Q: What is the target?

A: It is an AraC/XylS-type helix-turn-helix domain protein from Gammaproteobacteria, possibly just one domain of it. The binder is a 125-residue nanobody, numbered sequentially along its chain.

Q: The target sequence is MNQYDTILALLGWIESNLTKRLTIERVSDKSGYTKFHLQRMFKSVTGRSICAYIRGRQLSMAAMELRMTKRPIIDIAAAWHFDSQQSFTRAFKKQFGYTPARYRKSDDWELEGMEIPLYLVSVDVAACISK
The starting nanobody is QVQLVETGGGLVQTGGSLRLSCKASGRTSSIFLMGWFRQAPGKERDFVAKISSDDDSITYADSVKGRFTISRDNASNMVYLLMNNLKPEDTAVYYCAAQSPLYYGGIPSGIAKYWGQGTQVTVSS

Computed backbone of the complex, before any changes:
Amino acid sequence: MNQYDTILALLGWIESNLTKRLTIERVSDKSGYTKFHLQRMFKSVTGRSICAYIRGRQLSMAAMELRMTKRPIIDIAAAWHFDSQQSFTRAFKKQFGYTPARYRKSDDWELEGMEIPLYLVSVDVAACISK
Amino acid sequence: QVQLVETGGGLVQTGGSLRLSCKASGRTSSIFLMGWFRQAPGKERDFVAKISSDDDSITYADSVKGRFTISRDNASNMVYLLMNNLKPEDTAVYYCAAQSPLYYGGIPSGIAKYWGQGTQVTVSS
Repeated sequence: MNQYDTILALLGWIESNLTKRLTIERVSDKSGYTKFHLQRMFKSVTGRSICAYIRGRQLSMAAMELRMTKRPIIDIAAAWHFDSQQSFTRAFKKQFGYTPARYRKSDDWELEGMEIPLYLVSVDVAACISK
Repeated sequence: QVQLVETGGGLVQTGGSLRLSCKASGRTSSIFLMGWFRQAPGKERDFVAKISSDDDSITYADSVKGRFTISRDNASNMVYLLMNNLKPEDTAVYYCAAQSPLYYGGIPSGIAKYWGQGTQVTVSS
């Protein structure tokens, strides 16, 4: 299996396991590659670090919960394995430009920051993302 | 997909009233938020009011609070905007809007945003 097919399979597995604590160790074990080799390969194919990708996807799922439910922000942060609401708020604001509370209440319907699963992207778009 | 059609716009005198209606059709069961926006000539689209589909939580823009009332009828997939004590500055094209989950391959991946065609409201002095 070539690097591209390996990373596509891994993206599918990551998506199915987003609710878990996904450390680089755990993803490395699943892939069968060392952490160093996996990180190089993932970035070569996708153009992104594996940890940044996982966090981006988790924060996007949290953003959907914020808009669609009234679940307390502290509970959303805990469900996505943030150590505190403060660390969740910082990471969320970096990706979406708004705190979780402001994002939930926003009257702006053109908000950005959603990141879609990469394995759903066409081969041409995936190639543009890598390198 | 979701289609939104506004009706009820028109010409009205200052101090008058109008009721706008918005009919949602298509995959309406996933809509979690509906609202009204307006756009005056040469200006950006402004928020007016929104209503949540699950608990009827309502938010108004400060400029319309106390004069406008948003409501909905789930059975008919209708959302209304009752506009009382209309002022010339309320003159705009009024748009119905909705949000639902956006799915790719059955996976929730974002928020879909739908807009109606707009209905003109003109308030004469």
Where do they meet?

A: The site combines helical target residues, including M64, R67, M68 and L120, with a loop running from D107 to P117. The nanobody gathers CDR1, CDR3 and framework side chains around target W109, while its CDR2 residue K50 forms a salt bridge with target D107. All structures and outcomes here are computed predictions, and real binding may differ.

Q: Binder S57, in CDR2, only grazes target K70. Assess whether S57->D damages predicted binding.

A: It doesn't; predicted binding improves. D57 forms a salt bridge with target K70, so a negative charge beside that lysine probably offers more than a neutral hydroxyl. This mutant becomes the running best.

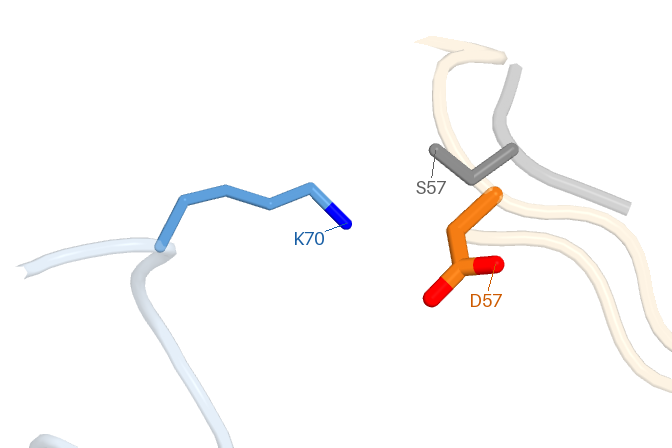
S57->D beside target K70, with the old side chain gray, the new one orange and target residues blue. Each close-up shows one of several predicted models, with close polar atoms joined by dashes; the text counts only contacts that most of the models share.

Q: Binder F32, in CDR1, rests against target R67 and M68, and A98, in CDR3, brushes target W109. Does F32->V/A98->L give better predicted affinity than the running best has?

A: No, poorer predicted affinity, and no reliable binding pose emerges. Valine may be too short to replace the ring, or leucine may crowd the space near target W109, but this mutant cannot separate the two. Neither mutation is kept.

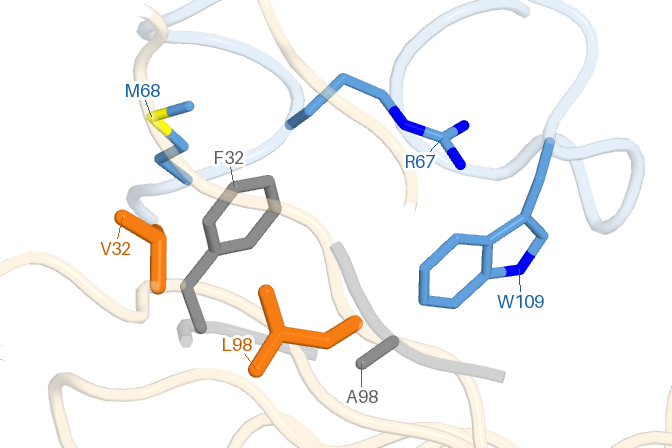
F32->V/A98->L with target R67, M68 and W109.

Q: Binder T59, in CDR2, lies at the edge of target D107. Is the T59->V mutant predicted to be a poorer binder than the running best?

A: Yes, a poorer binder in the prediction. V59 lightly touches target K105 and D107. Elsewhere, binder D56 meets target K70, but binder P108 loses target M64 and binder I111 loses target R67. A hydroxyl may suit these charged neighbours better than a methyl, though the local contacts don't explain the distant losses. T59 stays.

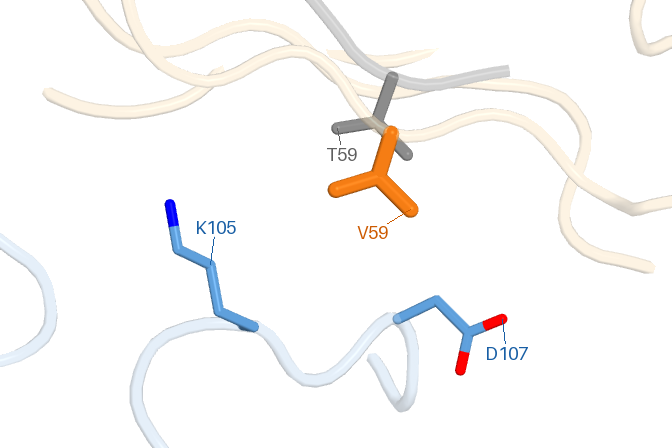
T59->V with target K105 and D107.

Q: Back to binder F32, which lies on target R67 and M68. Assess whether F32->N damages predicted binding.

A: It does; predicted binding suffers greatly, and the complex can no longer be placed with confidence. A phenyl ring can cover both a methionine and the long stem of an arginine, and a small polar amide probably covers neither. F32 stays.

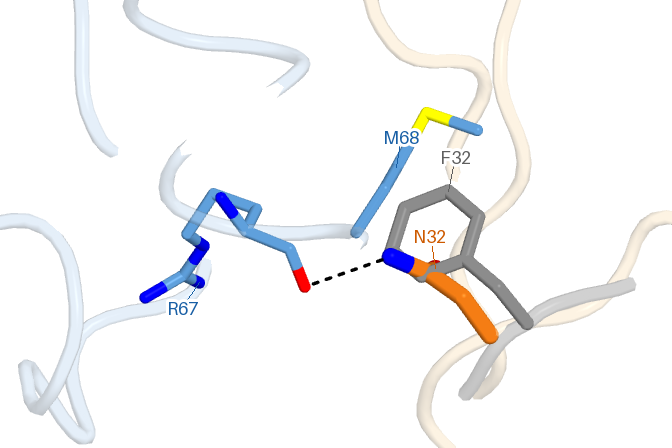
F32->N with target R67 and M68.

Q: In CDR3, binder P108 sits against target M64, and binder G110 skims target M64 and M114. Does P108->I/G110->K give better predicted affinity than the running best has?

A: No, poorer predicted affinity, with an uncertain pose. Proline restricts the backbone and glycine permits unusual turns, so replacing them may reshape the loop. The lysine could also bring unwelcome bulk and charge near the methionines. Neither mutation can be blamed individually, and both are dropped.

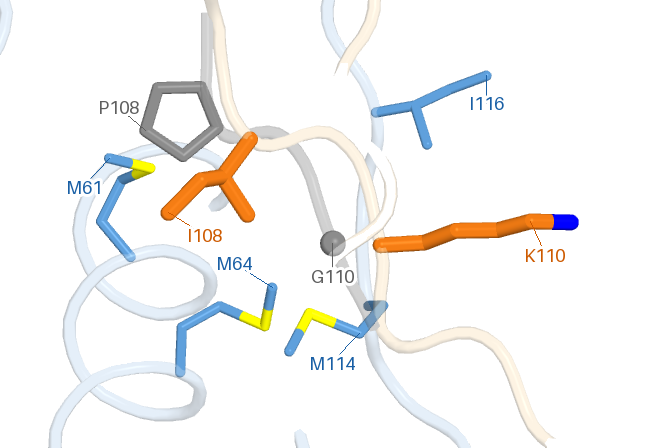
P108->I/G110->K with target M61, M64, M114 and I116.

Q: Binder G35, in CDR1, makes slight contact with target W109. Is the G35->E mutant predicted to be a poorer binder than the running best?

A: Yes, a far poorer one, and no dependable pose is predicted. Having no side chain, glycine probably leaves room for the tryptophan. Glutamate would fill that room and bury a charge not far from the acidic target D107. G35 stays.

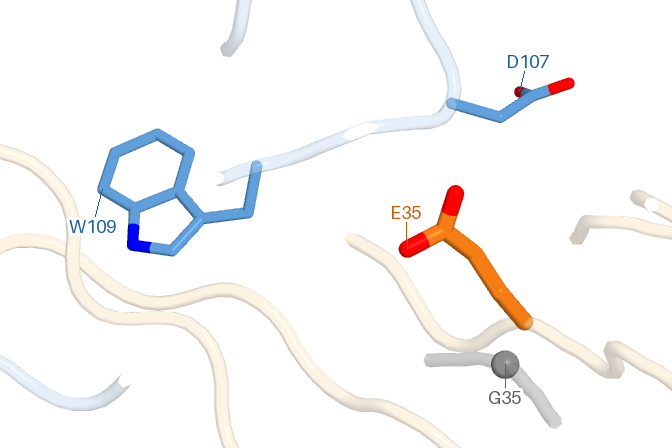
G35->E with target D107 and W109.

Q: Binder L33, also in CDR1, presses against target W109. Assess whether L33->G damages predicted binding.

A: It does; predicted binding suffers. G33 hardly reaches the tryptophan, and although binder K50 now leans on it, that does not make up the loss. The leucine likely provides a nonpolar wall for the ring, and it is retained.

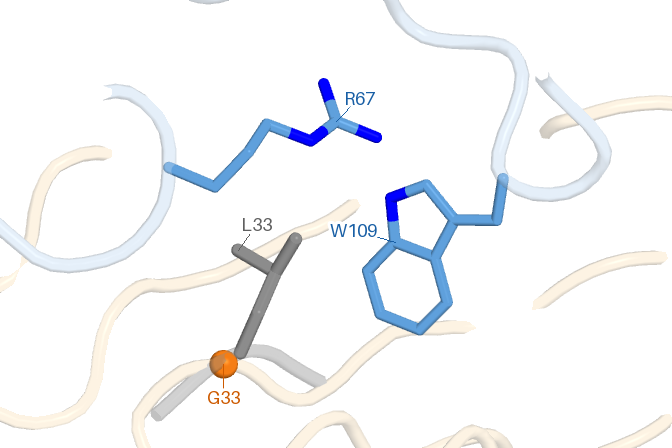
L33->G with target R67 and W109.

Q: Binder G105, in CDR3, just brushes target L120. Does G105->A give better predicted affinity than the running best has?

A: No, about equal predicted affinity. A105 touches target L120 just as lightly, so an extra methyl seems to fit without contributing much. The running best keeps G105.

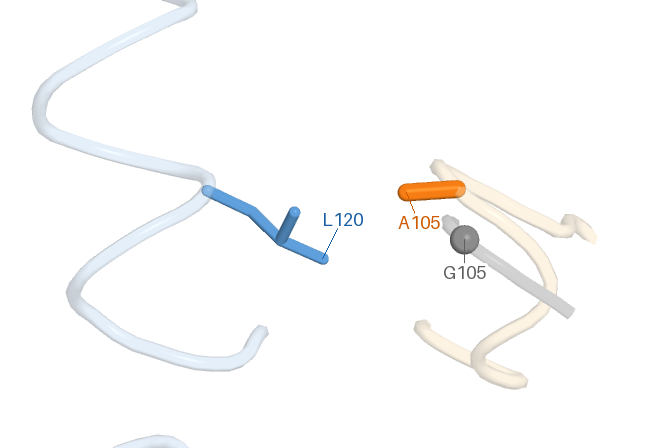
G105->A with target L120.

Q: Binder S109, in CDR3, lies against target P117. Is the S109->V mutant predicted to be a poorer binder than the running best?

A: No, it is predicted to be a better binder. V109 keeps the contact with target P117 and also reaches target L120. Both are nonpolar, so valine's methyl groups probably suit them better than serine's hydroxyl. This mutant, carrying D57 and V109, becomes the running best.

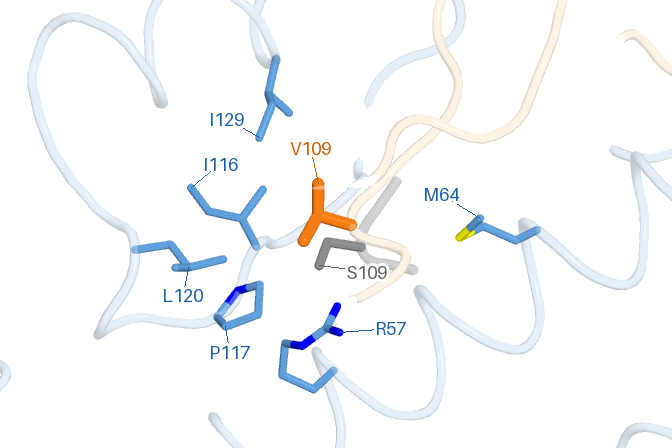
S109->V with target R57, M64, I116, P117 and L120.

Q: In CDR3, binder Q99 hydrogen-bonds to target R67, and both it and binder K113 lie against target W109. Assess whether Q99->L/K113->A damages predicted binding.

A: It doesn't; predicted binding improves. L99 gives up the hydrogen bond but stays on target W109, while A113 settles against target L111. Binder Y104 gains target Y119, binder I111 gains target L111, and the backbone of binder V109 hydrogen-bonds to target R57. Binder K50 loses its hydrogen bonds to the backbone of target K105 and S106, but also escapes the like charge of target R67.

A more nonpolar surface may let CDR3 seat more closely, though neither mutation can take the credit alone. Both join the running best.

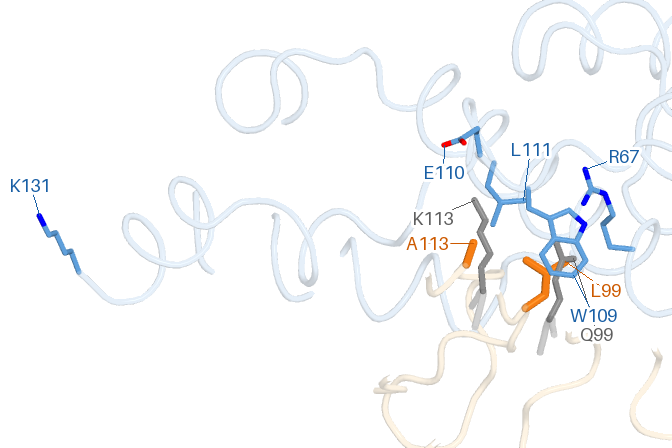
Q99->L/K113->A with target R67, W109, E110 and L111.

Q: Binder I107, in CDR3, has no lasting target contact in the running best. Does I107->S give better predicted affinity?

A: No, about equal predicted affinity. S107 makes no consistent contact either, which suggests that this side chain matters little to the interface. I107 stays.

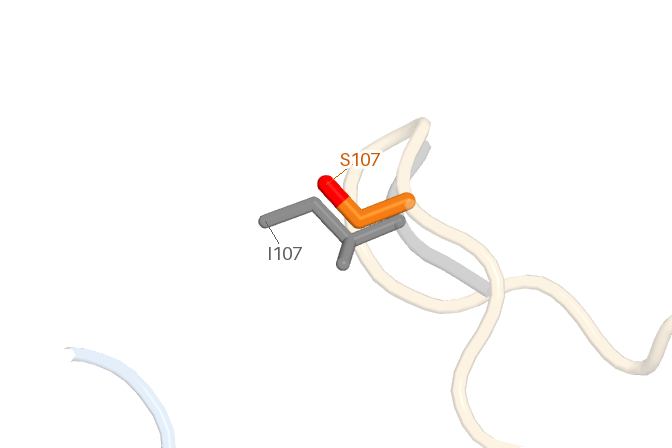
I107->S, with no target residue close enough to be drawn.

Q: Binder P108 rests on target M64. Is the P108->M mutant predicted to be a poorer binder than the running best?

A: Yes, a poorer binder in the prediction. M108 reaches target M68 as well as M64, and binder D55 regains a salt bridge with target K70 seen in the starting design. These gains don't explain the decline. Proline may matter for holding the loop's shape, which would also fit the earlier mutant containing P108->I. P108 stays.

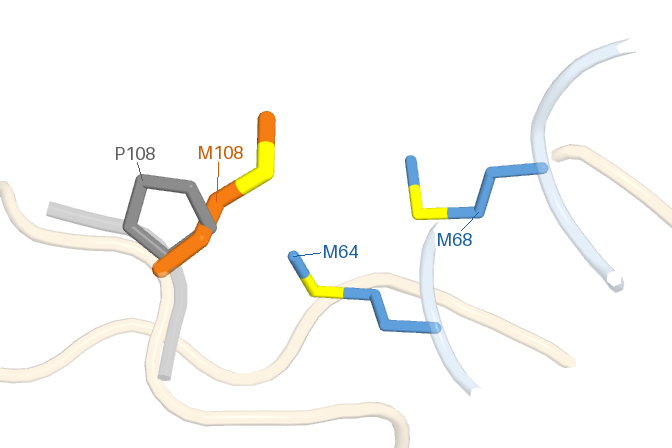
P108->M with target M64 and M68.

Q: Binder F32 still covers target R67 and M68. Assess whether F32->Y damages predicted binding.

A: It does; predicted binding suffers. Y32 keeps target M68 but loses R67, perhaps because the added hydroxyl shifts the ring. Together with the asparagine and valine mutants, this suggests a need for a large, wholly nonpolar ring, although valine comes paired with another mutation. F32 stays.

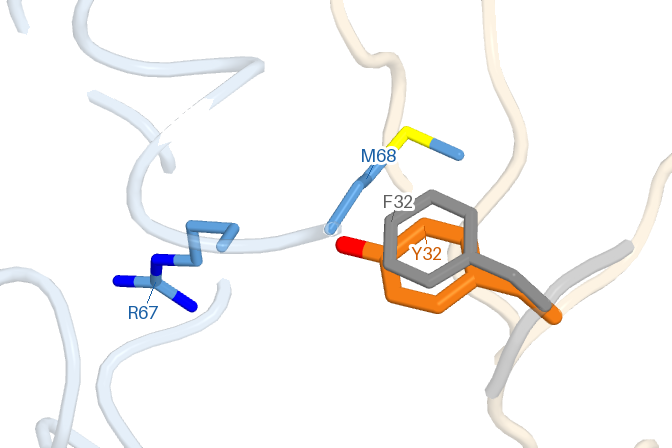
F32->Y with target R67 and M68.

Q: Binder L99 sits against target W109. Does L99->I give better predicted affinity than the running best has?

A: No, poorer predicted affinity. I99 still meets target W109 and adds target L111, so lost contacts are not the explanation. Isoleucine branches closer to the backbone than leucine and may fit less comfortably beside the ring. L99 stays.

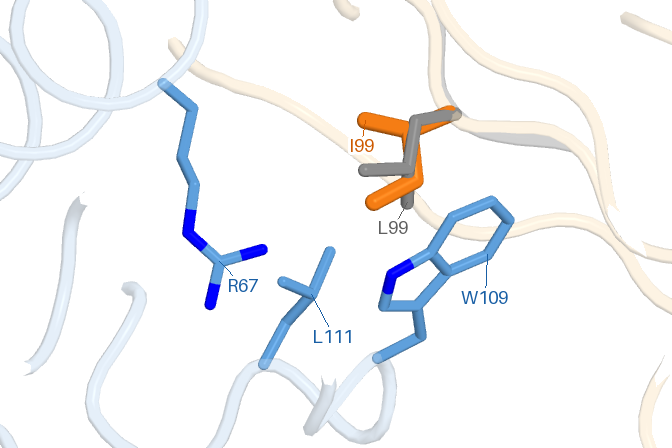
L99->I with target R67, W109 and L111.

Q: Binder M34, in CDR1, only grazes target W109, and binder I107 has no stable contact. Is the M34->T/I107->S mutant predicted to be a poorer binder than the running best?

A: No, it is predicted to be an equivalent binder. T34 remains at the fringe of target W109, and S107 still has no regular partner. Since I107->S alone changes little, M34->T appears to be tolerated too. Neither is carried forward.

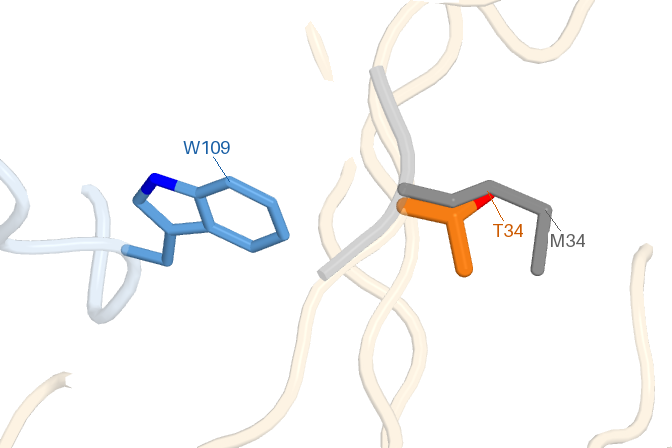
M34->T/I107->S with target W109.

Q: Which design is best overall?

A: The one carrying S57->D/Q99->L/S109->V/K113->A. It is predicted to bind far better than the starting nanobody, with a confidently modelled interface. Its sequence is QVQLVETGGGLVQTGGSLRLSCKASGRTSSIFLMGWFRQAPGKERDFVAKISSDDDDITYADSVKGRFTISRDNASNMVYLLMNNLKPEDTAVYYCAALSPLYYGGIPVGIAAYWGQGTQVTVSS

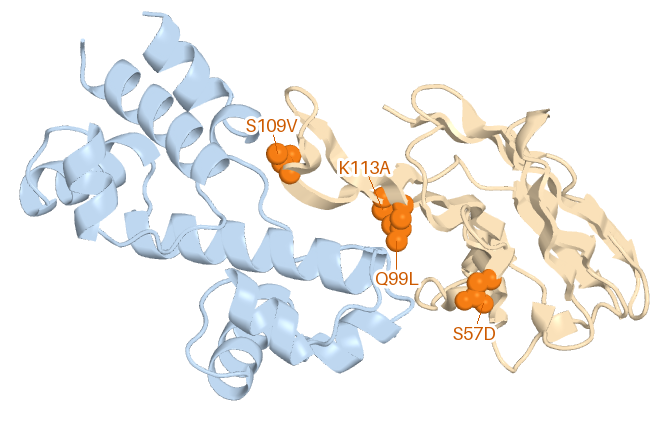
The final complex, with the target pale blue, the binder pale orange and the side chains that differ from the start as orange spheres.

Q: What does this target want from a binder?

A: The predictions favor a close, largely nonpolar enclosure for target W109, made from binder L33, F37, A97, L99 and W115, with G35 leaving room. On the target's helical surface, they favor phenylalanine at binder position 32 against R67 and M68, proline at 108 against M64, and a small hydrophobic side chain such as valine at 109 against P117. Binder I111 bridges the target's helix and loop, Y104 covers target Y119 and L120, and A113, favored in combination with L99, meets target L111.

Around this core, the predictions favor complementary charges: binder K50 with target D107, and binder R45 with target E110. Aspartate at binder position 57 is also favored, although its salt bridge to target K70 does not persist in the final model.

They argue against a large charged residue at binder position 35, removing the side chain at 33, adding polarity at 32, and replacing T59 with valine. Extra contacts alone are not enough, as methionine at 108 and isoleucine at 99 show. Binder positions 34, 105 and 107 accept the substitutions tried, with little change in predicted binding.